Q: What surface of the target does the binder cover? The target is a putative Fis-like DNA-binding protein from a Porticoccaceae bacterium.

Its sequence is: MTADDIKVLDKKDINSYLTTPDYVPPAQQPTKDTQHSLRVSVADAMQRYFDDLDGQSTVNLYDLVLAEVEAPLLTAVMAYTRQNQSKASEILGLNRGTLRKKLKQYDLL

The starting design, a 76-residue minibinder, is: QSERERIKRLQILLNFLRAMRDMAEEQGNELARRIMERLVQVIERAIREGMSRKEIHKAMAKAILEVLEEDEARRQ

A model of the two together, with the target as the first chain:
Amino acid sequence: MTADDIKVLDKKDINSYLTTPDYVPPAQQPTKDTQHSLRVSVADAMQRYFDDLDGQSTVNLYDLVLAEVEAPLLTAVMAYTRQNQSKASEILGLNRGTLRKKLKQYDLL
Amino acid sequence: QSERERIKRLQILLNFLRAMRDMAEEQGNELARRIMERLVQVIERAIREGMSRKEIHKAMAKAILEVLEEDEARRQ
Repeated sequence: MTADDIKVLDKKDINSYLTTPDYVPPAQQPTKDTQHSLRVSVADAMQRYFDDLDGQSTVNLYDLVLAEVEAPLLTAVMAYTRQNQSKASEILGLNRGTLRKKLKQYDLL
Repeated sequence: QSERERIKRLQILLNFLRAMRDMAEEQGNELARRIMERLVQVIERAIREGMSRKEIHKAMAKAILEVLEEDEARRQ
């Protein structure tokens, strides 16, 4: 009686809110964005941040972000997928060759 | 002086993570937003408590893993 009385209201509505529609140029109209990946969101955030900074002075910032964020991100996703590289590459939005190169770079293979 | 440089580096990373969180929110990407929010909290703590690089890496990886597992559980 107590455990079943708690309802999660409108899971479908919550999920649809998380996928807010954006304006899509007519040339891309027929295709839905069927894959929003973590990599795409991170890449977009990096690009926006870069545009807000003096682009010339950001070389050290880019290396800092790669060194300080990418390694723990890869560590976590590999643990989450139980070392399944195909699933990890899908979550990260990287092709498998790129993922494998980065895992070797951070000594995660 | 090396302490000042470490704090400056962490502050730059913190500002970057906040921007990524805000972008994820604007895009409606709740999973990414939650990850970035947790990473912001880790770096805020690292600045306050003087965490080592290894401690920061471990805390960030743990935070990301926890969000991924929570997200999977909510989709059940």

A: It covers a largely helical surface, where hydrophobic side chains are bordered by charged ones, using mainly its first and third helices. All structures and binding effects here come from computational models of the complex, not from measurement. Each mutant is built on and compared with the template, meaning the best design so far.

Q: In helix 3, binder L68 rests against target V77 and Y80. What does L68→A do?

A: It is predicted to be deleterious, and the mutant has no reliably modelled pose. Alanine probably cannot reach far enough to cover that hydrophobic patch.

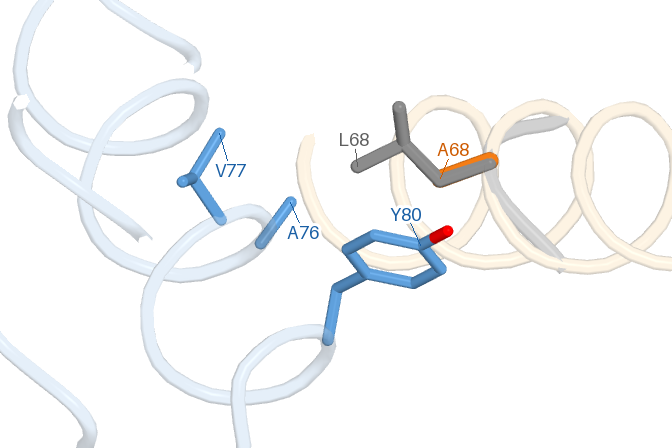
Binder L68→A with target A76, V77 and Y80, showing the old side chain in gray, the new one in orange and target residues in blue. In every panel, a dashed line is a polar contact in that particular model; only those that persist from model to model count as bonds in the text.

Q: Binder F16 touches target M46, Y49 and V65, and binder E72 touches target Y80. What about F16→Y with E72→N?

A: The pair is predicted to be roughly neutral, so the template stays. In a shifted pose, Y16 keeps target M46 and V65 but loses Y49, while N72 still meets target Y80. Retaining the ring and most of the packing may be why little changes.

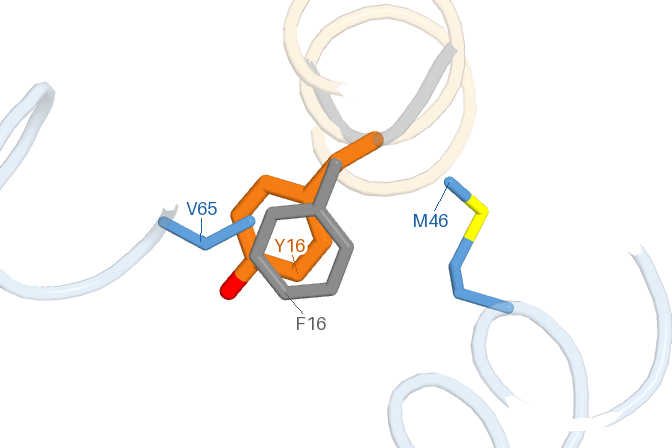
Binder F16→Y beside target M46 and V65.

Q: Binder A61 lies against target P72 and T75. How does A61→R fare with L68→I, at the leucine facing target V77 and Y80?

A: The prediction is deleterious, with the binder's placement uncertain. A long, charged arginine may fit poorly, or isoleucine may be the wrong shape to replace leucine; the effects cannot be separated.

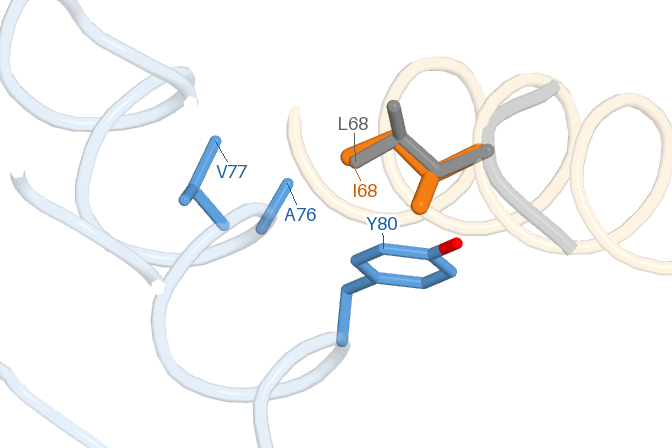
Binder L68→I near target A76, V77 and Y80.

Q: In helix 1, binder R9 touches target L64 and forms a salt bridge with target E68. What if R9→I accompanies L68→A?

A: This mutant is also predicted to be deleterious and gives no dependable pose. L68→A is unfavorable alone, so little can be inferred about isoleucine at position 9.

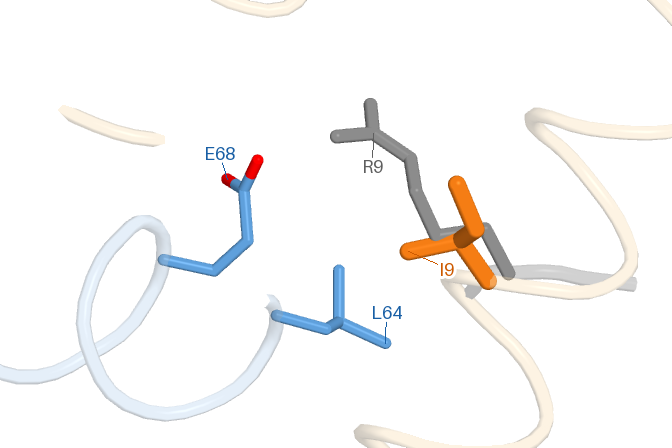
Binder R9→I with target L64 and E68.

Q: Binder E30, in helix 2, has no consistent target contact. What about E30→R with L68→V, again opposite target V77 and Y80?

A: Together they are predicted to be deleterious, and the new contacts are unresolved. Valine's shorter reach would fit the alanine result, although E30→R may contribute.

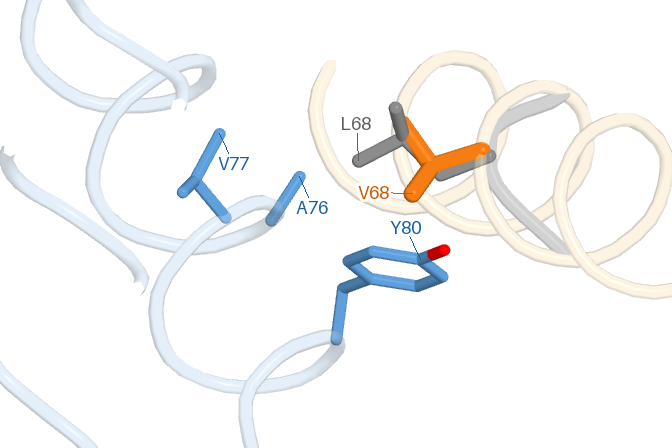
Binder L68→V beside target A76, V77 and Y80.

Q: Binder I64 sits against target L73 and A76, a turn along from A61 on target P72 and T75. What do A61→H and I64→P do?

A: Their predicted effect is deleterious, with no clear binding position. Proline lacks the backbone NH needed for helical hydrogen bonding and may distort helix 3, while histidine could crowd the interface.

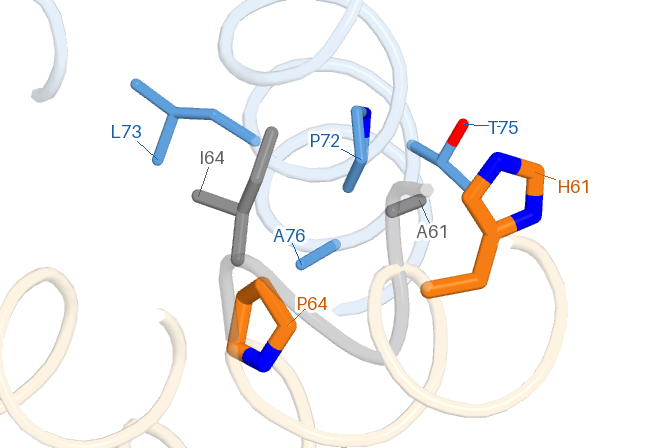
Binder A61→H and I64→P with target P72, L73, T75 and A76.

Q: Binder L13 leans on target E68, and binder I35, in helix 2, grazes target L38. How about L13→R and I35→L?

A: The combination is predicted to be deleterious. Arginine might seem a natural partner for glutamate, but no trustworthy pose supports that pairing. Losing leucine's packing is one possible cause, though I35→L cannot be excluded.

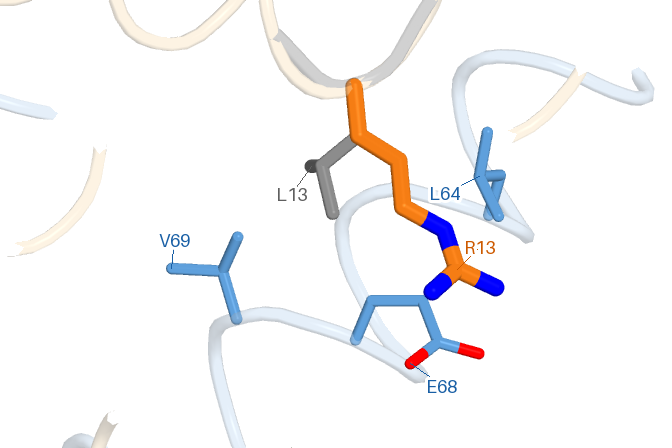
Binder L13→R near target L64, E68 and V69.

Q: Binder L17, in helix 1, only brushes target V69. What follows from L17→I?

A: It is predicted to be about neutral and is not kept. I17 settles against target V69, but the pose moves and binder I12 loses target L61. The gain and loss may cancel.

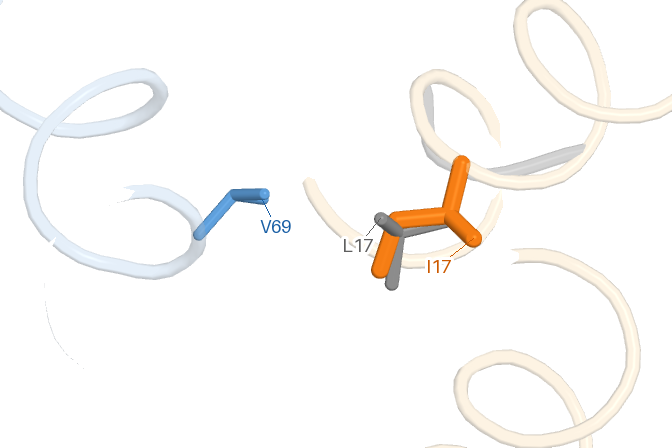
Binder L17→I with target V69.

Q: Near the end of helix 1, binder Q27 hydrogen-bonds to target D44. What about Q27→W?

A: The prediction is close to neutral, leaving the template unchanged. The binder repositions, W27 just skims target K11, and binder I12 picks up target L53. The hydrogen bond appears either dispensable or offset by that packing.

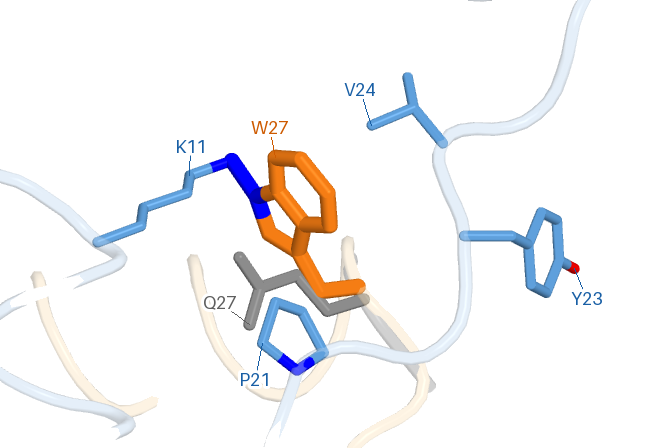
Binder Q27→W with target K11, P21, Y23 and V24.

Q: Binder I12 contacts target L61 and L64, while the binder's terminal Q76 has no regular partner. What do I12→M and Q76→D bring?

A: They are predicted to be essentially neutral, and neither is retained. In an altered pose, M12 keeps only target L61, and D76 remains unengaged. Methionine may preserve enough hydrophobic character to stand in for isoleucine.

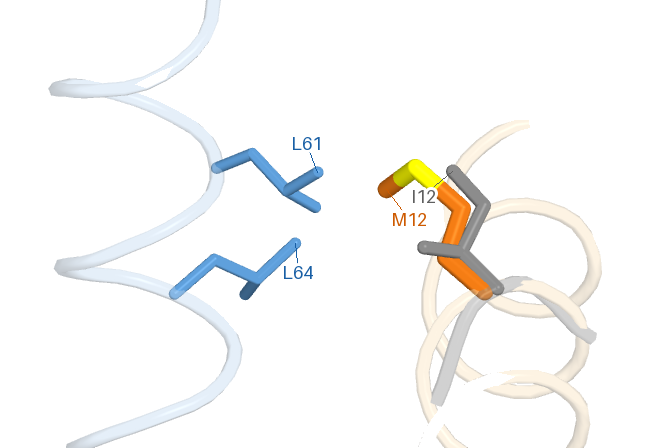
Binder I12→M beside target L61 and L64.

Q: And I12→V with L13→D, where the isoleucine meets target L61 and L64 and the leucine meets target E68?

A: That mutant is predicted to be deleterious and cannot be placed reliably. Both substitutions remove hydrophobic surface, and aspartate may also weaken the helix or repel target E68.

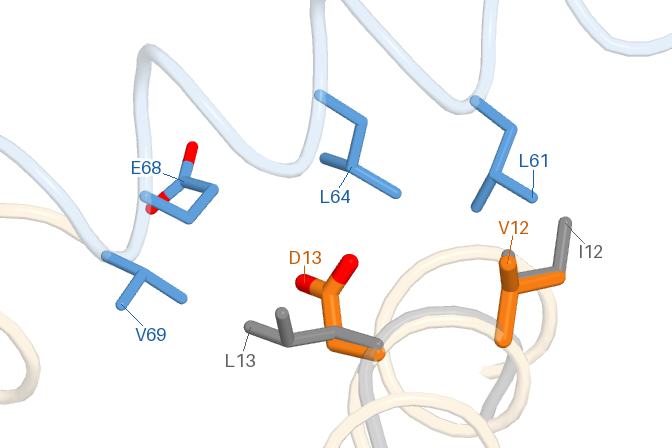
Binder I12→V and L13→D with target L61, L64, E68 and V69.

Q: Binder A32, in helix 2, makes glancing contact with target L38. What does A32→Q do?

A: Its predicted effect is approximately neutral, so alanine stays. The pose changes and Q32 finds no lasting partner, which suggests that the longer polar side chain adds little.

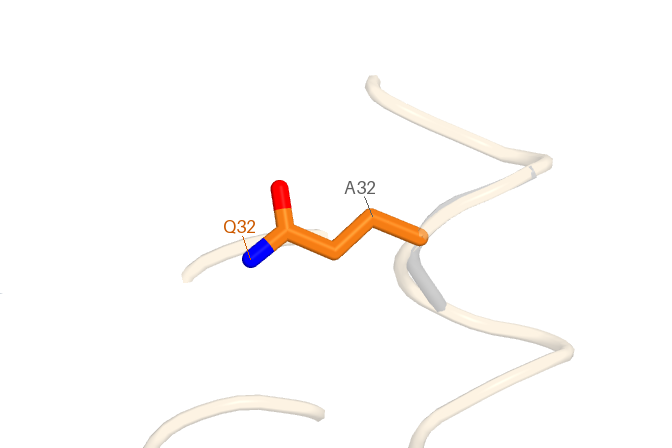
Binder A32→Q, with no target residue near enough to be drawn.

Q: What about A32→F at that lightly touching position, together with R9→F, replacing the arginine that meets target L64 and pairs with target E68?

A: The pair is predicted to be beneficial, and this mutant becomes the template. In a shifted pose, F9 lies against target L61, L64, V65 and E68, while F32 has no consistent contact. Broader hydrophobic packing plausibly outweighs the lost salt bridge, but neither substitution is assessed alone.

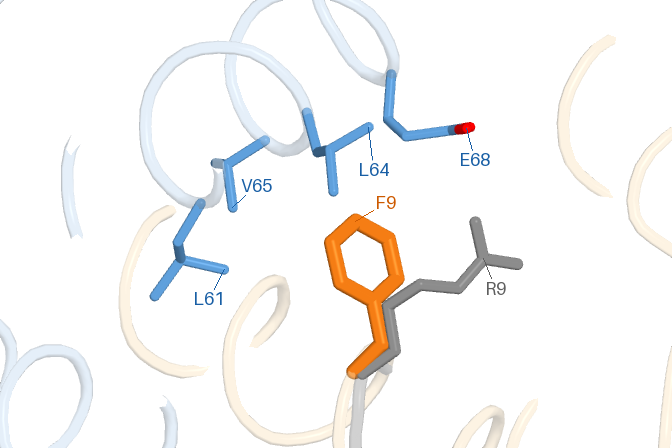
Binder R9→F with target L61, L64, V65 and E68.

Q: Binder H57, in helix 3, rests on target A71 and P72. How does H57→K fare alongside F32→I, at the unengaged phenylalanine?

A: The outcome is predicted to be deleterious, with the pose unresolved. Flexible lysine may be a poor replacement for a ring lying against proline, or F32 may matter in a way its contacts do not reveal.

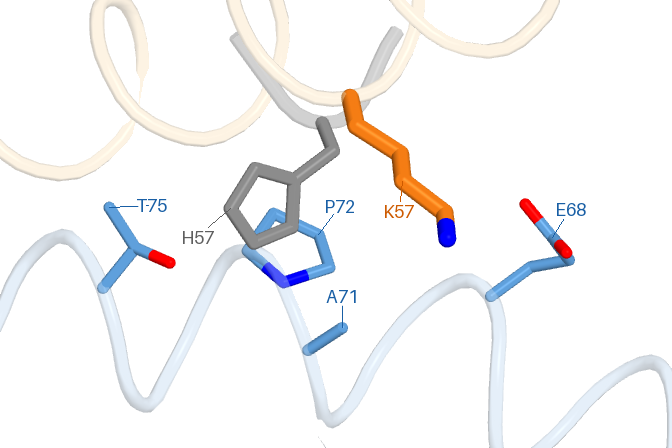
Binder H57→K near target E68, A71, P72 and T75.

Q: Binder I56, also in helix 3, makes no sustained contact with the target. What about I56→E?

A: It is predicted to be strongly beneficial and joins the template. The binder moves, and E56 lies against target E68, bringing two negative charges close together. That contact does not explain the gain, which may instead reflect the change in overall pose.

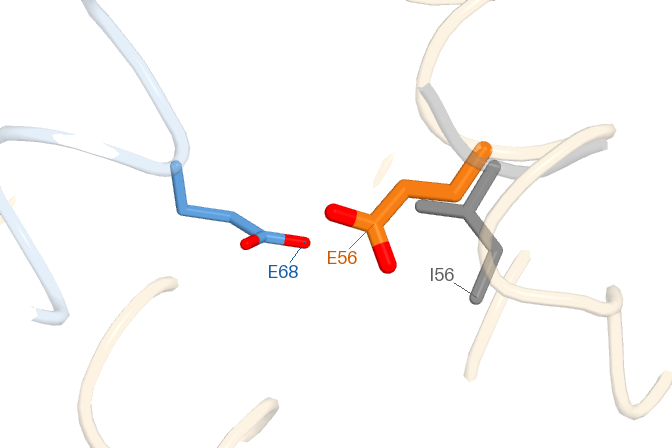
Binder I56→E with target E68.

Q: Binder M20 and M23, in helix 1, contact the region around target A45 in the starting design, but neither has a regular partner in this template. What do M20→W and M23→Q do?

A: They are predicted to be beneficial, and both are carried forward. With another shift, W20 reaches target L18, V65, L66 and V69, binder F16 gains target Y62, and Q23 remains free. The large indole ring probably covers hydrophobic surface that methionine misses, although the credit belongs to the pair.

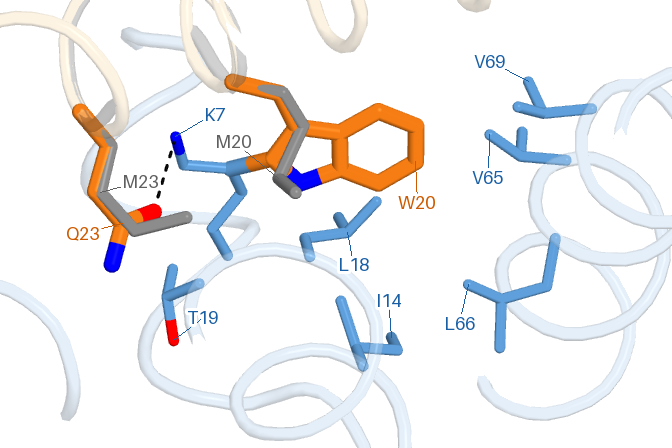
Binder M20→W and M23→Q with target residues including L18, V65, L66 and V69.

Q: Binder L13 still touches target E68, and binder Q23 has no settled contact. How about L13→I with Q23→L?

A: This mutant is predicted to be strongly deleterious. I13 meets target V65 and E68, L23 meets target Y17 and L38, and binder I12 gains target Y49. However, the pose changes, binder F9 loses target L61 and V65, and binder W20 loses target L18. The new contacts seem to come at the expense of more valuable aromatic packing.

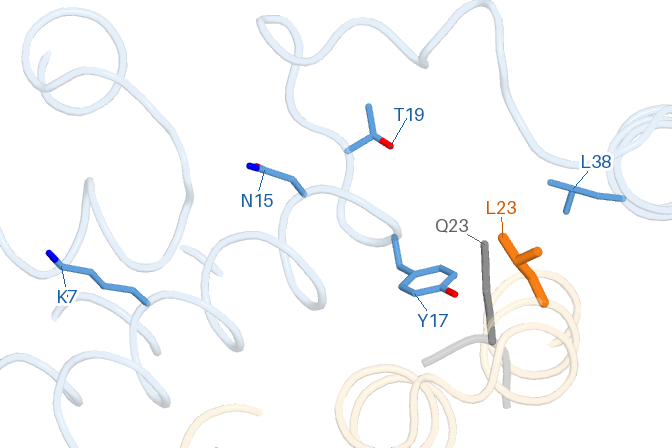
Binder Q23→L with target K7, N15, Y17, T19 and L38.

Q: Binder A19, in helix 1, has no persistent contact, while binder A61 sits on target P72 and T75. What about A19→G with A61→I?

A: The predicted effect is beneficial, and both enter the template. I61 keeps those contacts and adds target A76, while G19 stays unengaged. As the pose adjusts, binder W20 loses target V65, and binder H57 loses a hydrogen bond to target T75. Isoleucine may fill this mostly nonpolar site better than alanine, without the polarity of arginine or histidine, but glycine's share is unknown.

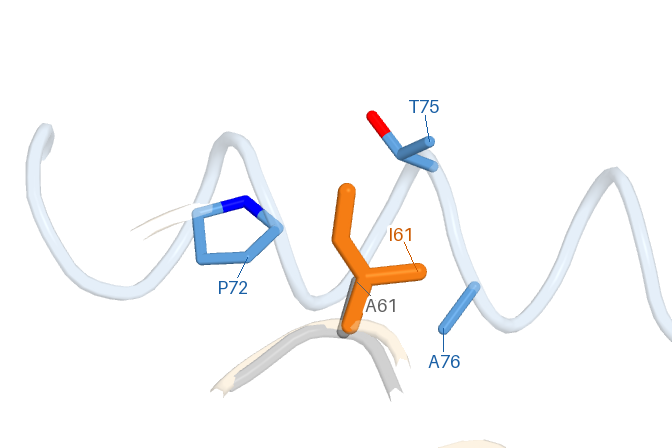
Binder A61→I beside target P72, T75 and A76.

Q: Which design is best overall?

A: The one carrying R9→F, A19→G, M20→W, M23→Q, A32→F, I56→E and A61→I. Together these are predicted to be strongly beneficial relative to the start, and the interface is modelled with confidence.

Its sequence is: QSERERIKFLQILLNFLRGWRDQAEEQGNELFRRIMERLVQVIERAIREGMSRKEEHKAMIKAILEVLEEDEARRQ

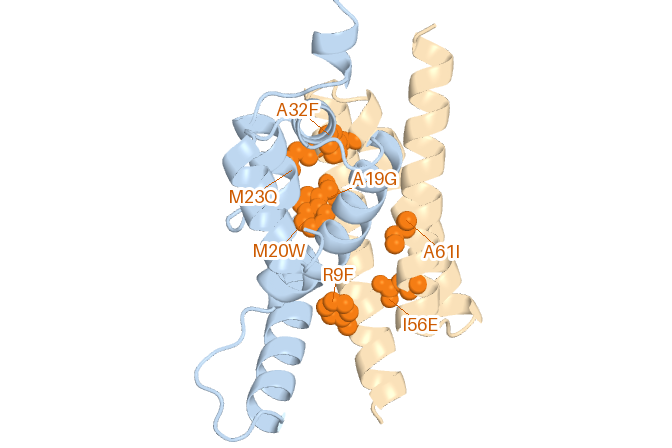
The whole final complex, with the target in pale blue, the binder in pale orange and side chains that differ from the start as orange spheres.

Q: What does this target want from a binder?

A: The predictions favor a hydrophobic face on helix 3. Binder H57, M60, I61, I64, L65 and L68 follow the target from V69 through P72 and A76 to Y80. Leucine at binder position 68 has the most direct support: alanine alone is predicted to be deleterious, as are the double mutants containing valine or isoleucine there.

On helix 1, they favor aromatic rings over the target's nonpolar surface. In the final model, binder F9 covers target L61, L64 and V65, binder F16 meets target Y62 and V65, and binder W20 touches target Y17 and V69 while hydrogen-bonding to the backbone of Y17. From helix 2, binder F32 now reaches target L9 and Y17.

Polar contacts border this core: binder Q27 and E72 hydrogen-bond to target Y17 and Y80 respectively, and binder R53 forms a salt bridge with target E68. Glutamate at binder position 56 is strongly favored, though the reason is unclear.

The predictions argue against shortening binder L68. Less directly, because the substitutions come in pairs, they also discourage proline within helix 3, charged residues at binder position 13, lysine at 57, and large polar residues at 61. Extra hydrophobic contacts appear unhelpful when they draw binder F9 and W20 away from their partners.